Student: Which two sequences are we starting from?

Tutor: The target is a GspH/FimT family protein from Pseudomonas aeruginosa: MSRATRDSLTSHLMAARASSIQNGVIIEVCGSGDGSTCSEEWHLGWFSRNDRSQQILARHENTSRTDIHWRGFDKRLRYLPNGTSPTGNGRFFECKDDRIEWQLVLNRQGRLRVAGKSENKKLSYLCSRR

The starting design is a 93-residue minibinder: ERKIKNGKSDDVTITYDKKYEQYKLTITKELVDEILKEDLNFAVNSYDEDGNKVSNIVITKEELKDAYKDSKSDTIEIYLALKGGFKIEIIIR

Modelled complex:
């Protein structure tokens, strides 16, 4: 379950970046409870859209309701046509109890990596609900 | 400590790229090498007309290394979501 959700998010982000490059447009990716309104509710789902036209490219409903959070510079991710992401410096992580199950770490170059176990352990305080 | 006012020096500049509607940081690979060798911190701040800091962007060493690998020239470019650029300050320390 957790790995499937991480892999779905990874695929969605890579597709959004690829679409930005291929189509010469800025693509936004947002957390969303309804698949069309940008929010911070990544645990409910996410979508990607053309920034200018607002056309939705893809949606994902997080039916498993895994506890996913984004911690980064801005609430929304944006991919530019050169494949970079000026708002993409940050991390996605899933919390289970007070522990991180996985992290996806992003940078402004549009790169995405899966964090190792040591990094997850170090940053598990991000899952602290106090 | 280097503080660069108005976002411009011989080895690092910030310009506004109208094509992407984003600020672009351009920095020489020589300066990146120095930052990595000396384990320096690298940040970009912006301020509004009243002097309030409206952006604080930290450029990580991992990010510099990635941009370095991707660049085919003597400089690297990083696009930034910088707010309200009345005054821009680059800090390397």
């Amino acid at each position: 379950m957790s790995r499937a959700t991480r892999d779905s998010l990874t695929s969605h982000l890579m597709a959004a970046r690829a679409s930005s490059i291929q189509n010469g447009v800025i693509i936004e990716v947002c957390g969303s409870g309804d698949g069309s309104t940008c929010s911070e509710e990544w645990h409910l789902g996410w979508f990607s859209r053309n920034d200018r036209s607002q056309q939705i490219l893809a949606r994902h409903e997080n039916t498993s309701r895994t506890d996913i959070h984004w911690r980064g510079f801005d609430k929304r991710l944006r991919y530019l046509p050169n494949g970079t992401s000026p708002t993409g410096n940050g991390r996605f992580f899933e919390c289970k109890d007070d522990r991180i199950e996985w992290q996806l770490v992003l940078n402004r170059q549009g790169r995405l990596r899966v964090a190792g176990k040591s990094e997850n352990k170090k940053l598990s305080y991000l899952c602290s609900r106090r | 400590e280097r503080k660069i006012k108005n976002g411009k020096s011989d080895d690092v500049t910030i310009t506004y790229d109208k094509k992407y509607e984003q600020y672009k940081l351009t920095i020489t690979k020589e300066l990146v090498d120095e930052i990595l060798k000396e384990d320096l911190n690298f940040a970009v701040n912006s301020y509004d007309e009243d002097g309030n800091k409206v952006s604080n962007i930290v450029i990580t060493k991992e990010e510099l290394k990635d941009a370095y690998k991707d660049s085919k020239s003597d400089t690297i470019e990083i696009y930034l979501a910088l707010k309200g650029g009345f005054k821009i300050e680059i800090i390397i320390r």

All structures and binding outcomes here are predictions from modeled complexes, not measurements.

Student: What is the site like?

Tutor: The target presents a basic patch, with R108 in a loop and R111 and R113 in strands, alongside polar N107 and Q109. It also offers nonpolar surface at loop residues F73, L80 and P86. The binder's second helix faces the arginines, while its strands and loops cover the nonpolar part.

Student: Where do the predictions put Q22L+I59L+E63L: stronger binder, weaker binder or no change?

Tutor: Much weaker, with no reliable pose. Binder Q22 rests on target L80 and P86, and binder I59 only grazes target R108. Helix residue E63 forms a salt bridge with that arginine and a hydrogen bond to its backbone. Leucine can do neither, a plausible cause, though the replacements aren't separated. We keep the starting design.

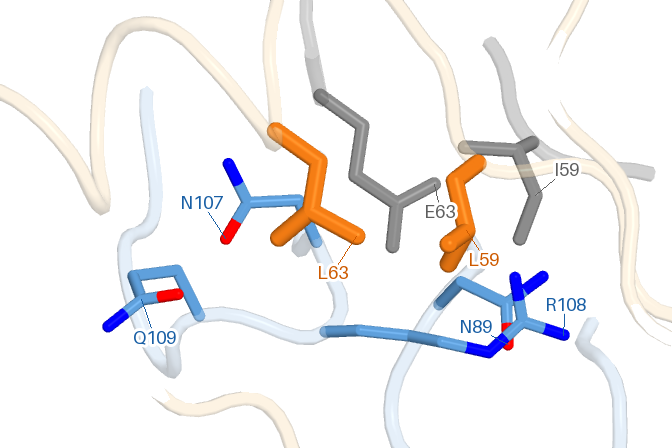
E63L and I59L near target N107, R108 and Q109, with old side chains gray, new ones orange and target residues blue. Here and below, any dashes link polar atoms that lie close in one sampled model; a bond that most other predictions lack is treated as absent in the text.

Student: If we introduce Y20R+I57L+E77Q, should we expect the binder to improve?

Tutor: No, expect a steep decline and an uncertain placement. Binder loop residue Y20 lies against target L80, P81 and N82. Among the binder's strand residues, I57 meets target F73 and E77 brushes target Q109. Trading a flat ring for a positive charge may suit this basic site poorly.

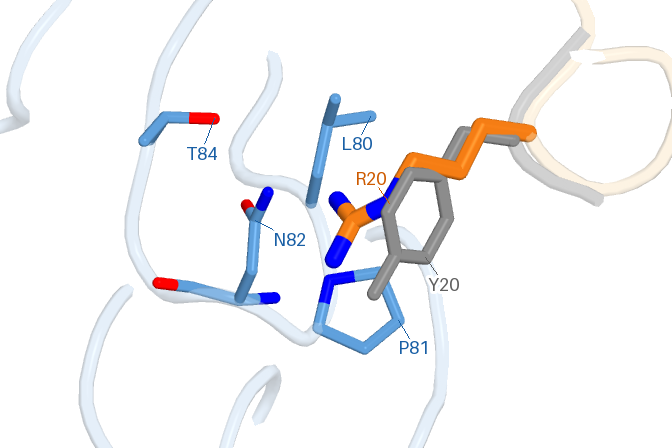
Y20R, overlaid on the earlier pose, near target L80, P81 and N82.

Student: Any predicted binding benefit from L80F?

Tutor: Yes, a clear one, and this becomes the working design. In the binder's sixth strand, L80 presses against target R108, whereas phenylalanine only skims R108 and P86. However, binder K83 now contacts target F73 and hydrogen-bonds to its backbone, so the gain may be indirect.

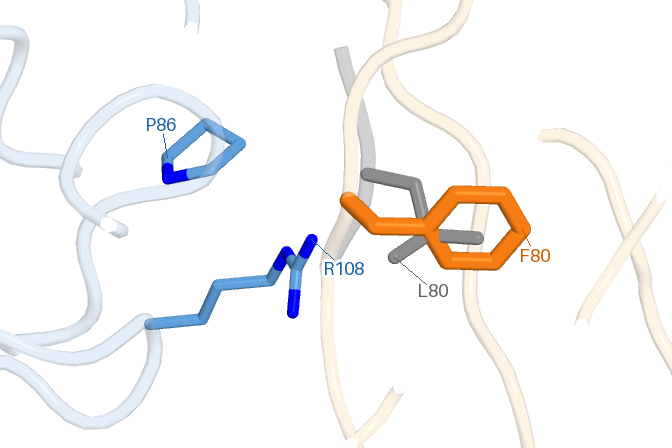
L80F beside target P86 and R108.

Student: Does E63L+Y79F+F80H make this a weaker binder in the model?

Tutor: Yes, far weaker, and the complex is poorly defined. Binder E63 again loses the charge that pairs with target R108. Binder Y79, which lies on target L80, loses its hydroxyl, and binder F80 becomes more polar. The replacement shared with the earlier decline is E63L.

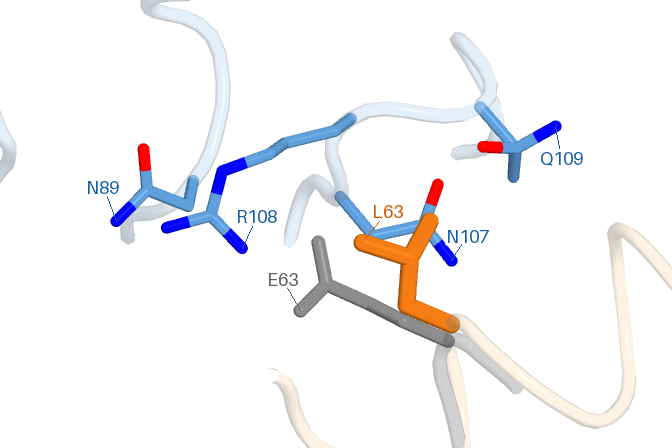
E63L, superimposed on the earlier pose, near target N107, R108 and Q109.

Student: Is A81K predicted to be stronger, weaker or unchanged?

Tutor: Weaker, so alanine stays. This binder loop position sits on target F73, and lysine keeps that contact while reaching T87. Meanwhile, a backbone hydrogen bond between binder D66 and target R111 disappears. That loss may outweigh the added packing.

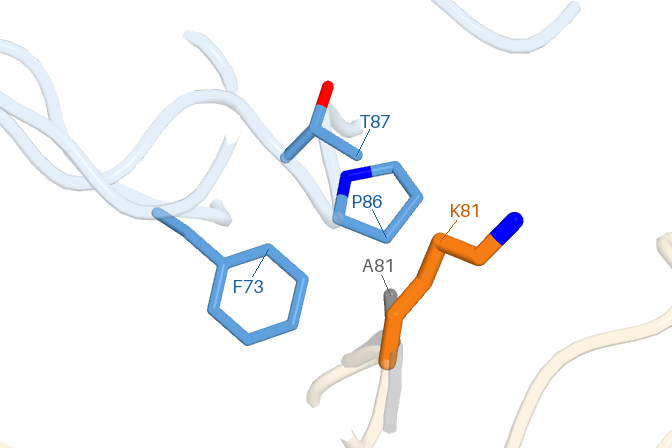
A81K near target F73, P86 and T87.

Student: Should we expect an improvement from Q22L+F80D+K83Y?

Tutor: No, expect a large drop, with no dependable binding arrangement. Binder Q22 touches target P86, F80 sits at the edge of target P86 and R108, and K83 engages target F73. Aspartate may be uncomfortable where nonpolar side chains have sat, but any of these replacements could contribute.

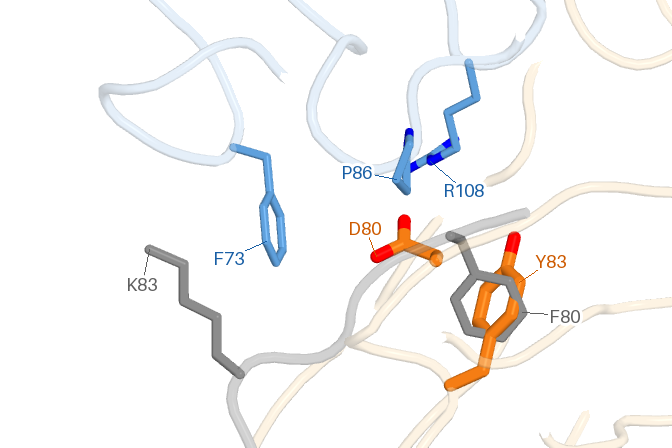
F80D and K83Y, placed on the earlier pose, near target F73, P86 and R108.

Student: Does the model find any benefit in I57W+V58Q+E62K?

Tutor: None. It's a serious predicted liability, leaving the pose unresolved. Binder I57 meets target F73, where tryptophan may be too bulky, and binder V58 makes a backbone hydrogen bond with target R108. Helix residue E62 pairs with target R113, so lysine would turn attraction into repulsion.

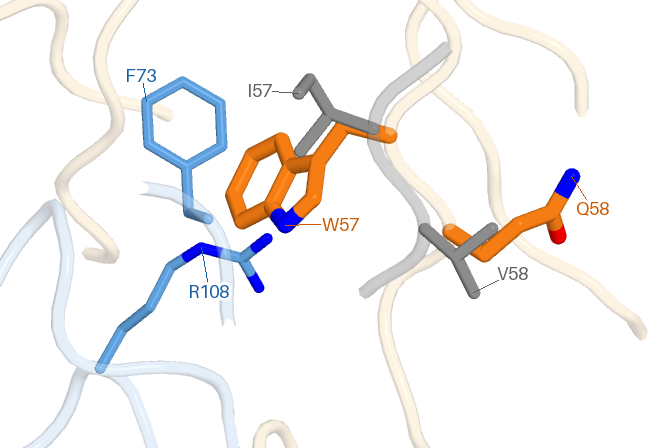
I57W and V58Q, overlaid on the earlier pose, beside target F73 and R108.

Student: Is E63F predicted to weaken binding?

Tutor: Yes, drastically, and the model cannot place the binder with confidence. Here position 63 changes alone. The binder's glutamate nestles against target N107 and R108, engaging both the arginine's charge and its backbone. A phenyl ring supplies neither interaction and needs more room, which likely explains the loss.

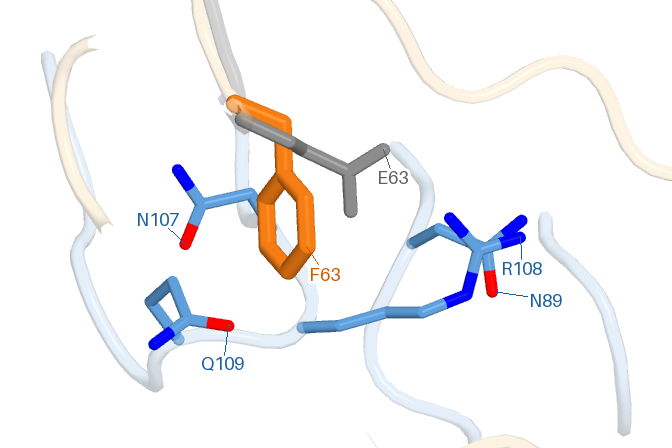
E63F, mapped onto the earlier pose, near target N107, R108 and Q109.

Student: Which predicted bin takes E21D+K53L+I57E: stronger, weaker or no change?

Tutor: Much stronger, and we carry all three forward. Binder positions 21 and 53 have no persistent target contact before or after. E57 still lies on target F73, as isoleucine does, and adds a salt bridge to target R108. Binder F80 also settles against R108, and contact with target Q109 shifts from binder A67 to E63. The new charge pair is the likeliest explanation, although I57E isn't tested alone.

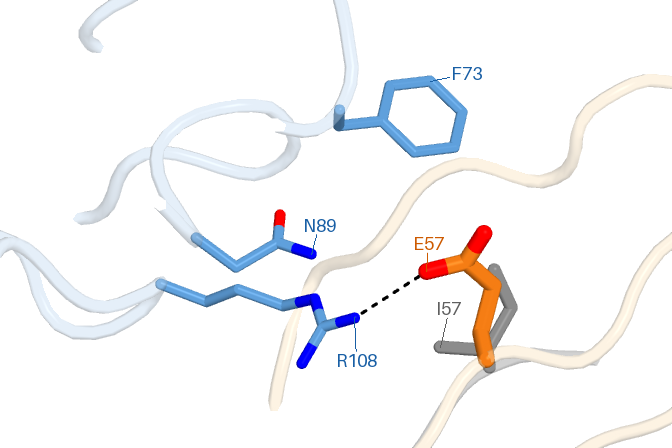
I57E near target F73, N89 and R108.

Student: With E63Y+Y79M+A81Y, should we expect a better binder?

Tutor: No, expect a far poorer one, without a trustworthy pose. Binder Y79 loses its ring beside target L80, and A81 grows considerably beside target F73. Tyrosine at binder position 63 can hydrogen-bond, but it lacks the charge to pair with target R108.

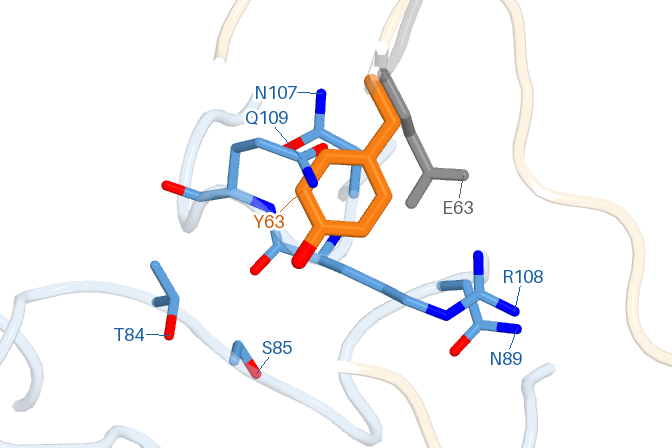
E63Y, set on the earlier pose, near target N107, R108 and Q109.

Student: Any predicted gain from Q22A+L40K+A81K?

Tutor: Yes, and this is the new working design. Binder A22 keeps the contact with target P86, K81 spans target F73 and P86, and position 40 still makes no lasting contact. Binder Y20 gains a backbone hydrogen bond with target R78, and A67 returns to target Q109. Some contacts go, including binder D66's salt bridge to target R111.

Student: But isn't A81K predicted to hurt?

Tutor: On its own in an earlier design, yes. Perhaps the smaller A22 lets lysine settle over target P86, but other positions differ too, so the credit belongs to the combination.

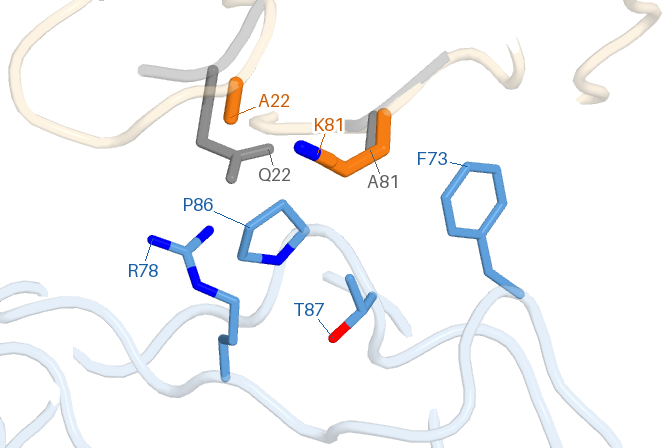
A81K and Q22A near target F73, R78, P86 and T87.

Student: Does Y79W make the modeled binder weaker?

Tutor: No, predicted binding is essentially unchanged, and we keep tyrosine. In the binder's sixth strand, Y79 covers target L80 and P86. Tryptophan retains only L80, while binder K81 picks up target T87. The larger ring seems tolerated without adding anything.

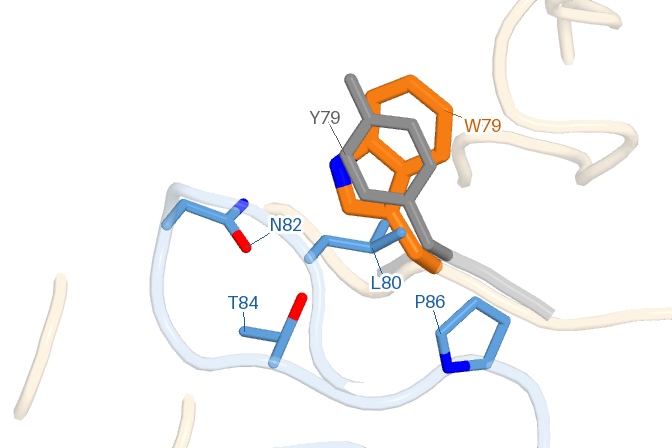
Y79W near target L80, N82, T84 and P86.

Student: Do the predictions class K19L+E57G+V58Y as stronger, weaker or the same?

Tutor: Weaker. In the working design, binder E57 touches target F73, hydrogen-bonds to N89 and pairs with R108. Glycine gives all that up, probably the main cost. Binder Y58 preserves the backbone hydrogen bond with target R108, and position 19 still only brushes target I26.

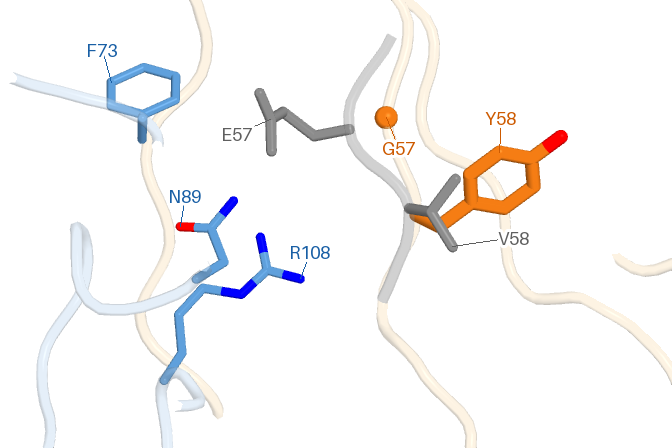
E57G and V58Y near target F73, N89 and R108.

Student: If we make E57D+E62N+E63F, is an improvement expected?

Tutor: No, expect a sharp decline and no clear docking position. Binder E62 by now only skirts target N107 and R113. The other replacements shorten one of target R108's acidic partners and remove the other. E63F alone is already very damaging in an earlier design, so it may suffice here.

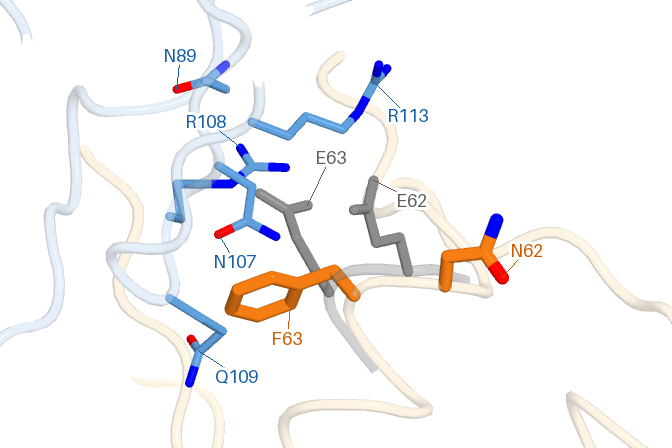
E63F and E62N, overlaid on the earlier pose, near target N107, R108 and R113.

Student: Would E57R+D66T+K81D bring any predicted benefit?

Tutor: None. It's a major liability, and the modeled placement is unreliable. Arginine at binder position 57 would confront target R108 with a like charge. Binder D66, which hydrogen-bonds to target N107, loses its charge beside R111. Aspartate at binder position 81 lacks lysine's long carbon chain for covering target F73 and P86.

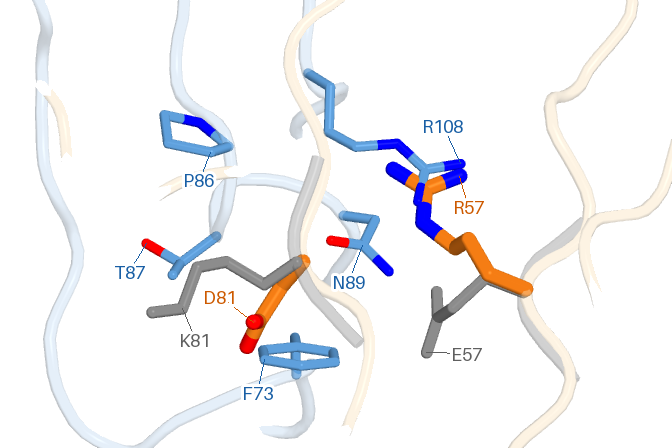
K81D and E57R, superimposed on the earlier pose, near target F73, P86 and R108.

Student: Is D70E+I78V+F80N a weaker binder by prediction?

Tutor: Yes, by a wide margin. Binder helix position 70 keeps its salt bridge to target R111, and position 78 remains peripheral. Binder N80 only grazes target R108, where phenylalanine packs, and binder K83 loses its hydrogen bond to the backbone of target F73. Losing the ring may matter, but these modest shifts don't fully explain so large a drop.

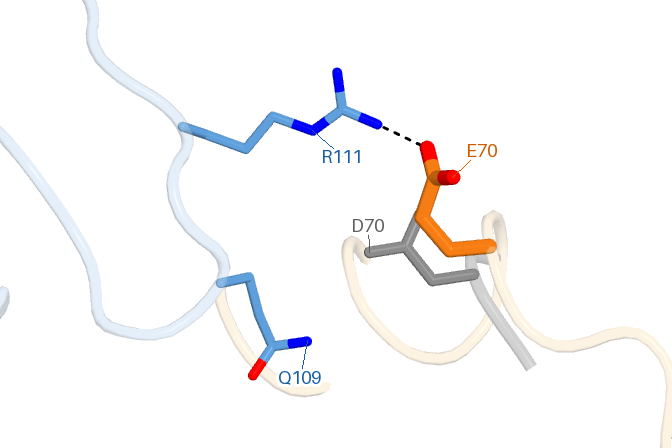
D70E beside target Q109 and R111.

Student: How does the model sort E57D+D66A+K81N: stronger, weaker or unchanged?

Tutor: Weaker. Binder D57 still pairs with target R108 but no longer reaches F73 or N89. Binder A66 keeps target Q109 while losing N107 and R111, and binder F80 slips off R108. Binder N81 adds hydrogen bonds with target R78 and the P86 backbone, apparently too little to compensate.

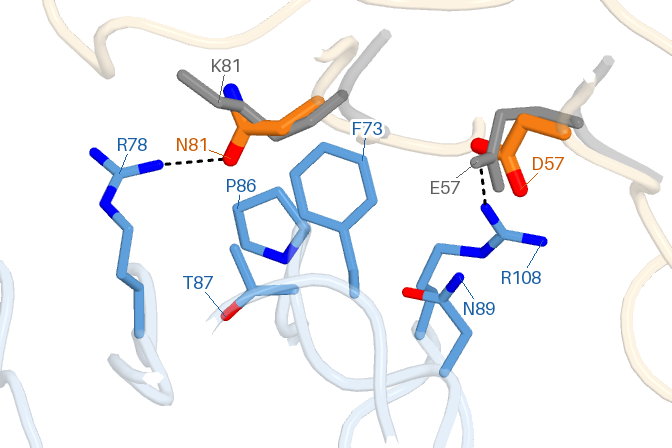
K81N and E57D near target F73, R78, P86, N89 and R108.

Student: Should we expect E62D+E63A+A67H to improve binding?

Tutor: No, expect a heavy loss, with the pose in doubt. All three lie in the binder's second helix. Position 62 stays acidic, and histidine adds bulk where A67 meets target Q109. Even small alanine at position 63 accompanies a decline, suggesting that the missing acid beside target R108 matters more than crowding.

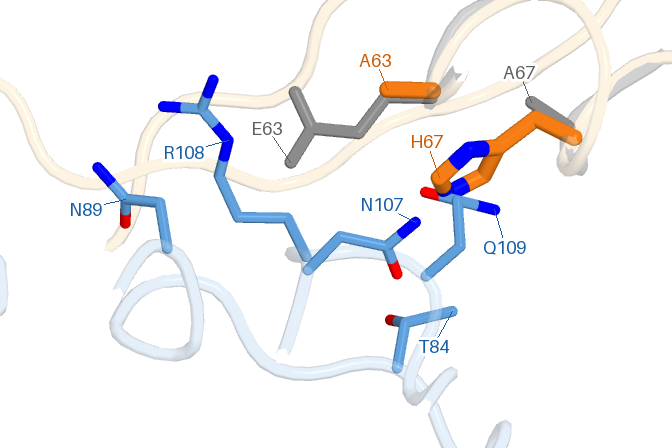
E63A and A67H, placed on the earlier pose, near target N107, R108 and Q109.

Student: Any modeled benefit from A67F+F80Q+L82S?

Tutor: None. It's a predicted liability. Binder F67 reaches target R108 as well as Q109, Q80 adds a hydrogen bond to R108, and position 82 still just brushes target F73. Binder A22 loses target P86, but contacts grow overall, so they don't readily explain the decline.

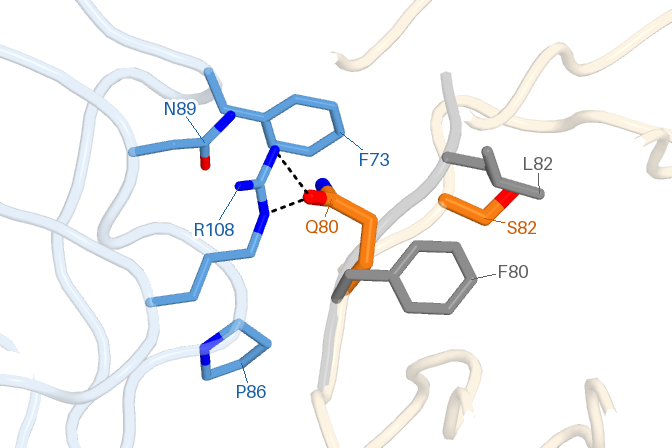
F80Q and L82S near target F73, P86, N89 and R108.

Student: Which design comes out best overall?

Tutor: The one carrying L80F, E21D+K53L+I57E and Q22A+L40K+A81K. It has a confidently modeled interface and is predicted to bind far better than the start: ERKIKNGKSDDVTITYDKKYDAYKLTITKELVDEILKEDKNFAVNSYDEDGNLVSNEVITKEELKDAYKDSKSDTIEIYFKLKGGFKIEIIIR

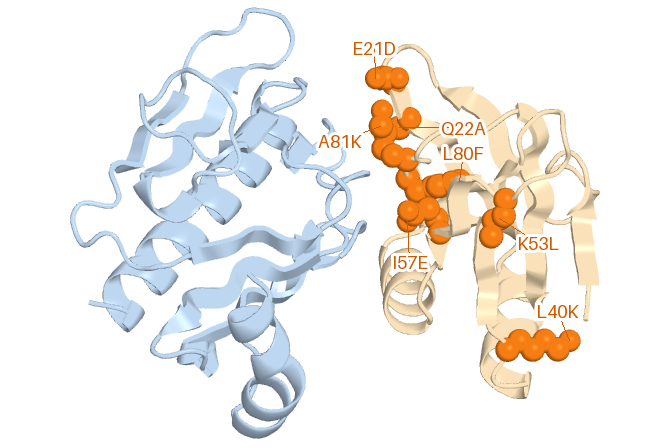
The whole final complex, with the target pale blue, the binder pale orange and side chains that differ from the start as orange spheres.

Student: So what does this target want from a binder?

Tutor: The predictions favor acids around the target's arginines, above all R108. Binder E63 engages its charge and backbone, and every design replacing that glutamate fares far worse. Binder E57 is long enough to pair with R108 while reaching target F73 and N89. Binder V58 adds a backbone hydrogen bond to R108, D66 bonds to target N107, and D70 pairs with target R111.

They also favor rings and carbon-rich side chains for packing: binder F80 against target R108, Y20 and Y79 around target L80, and K81 and K83 over target F73. Lysine at 81 is favored only in combination, in a design with small A22 beside target P86.

They argue against removing or reversing the acids at binder positions 57 and 63 and, less conclusively, against shortening E57 or making position 80 polar. Extra contacts alone do not ensure better predicted binding.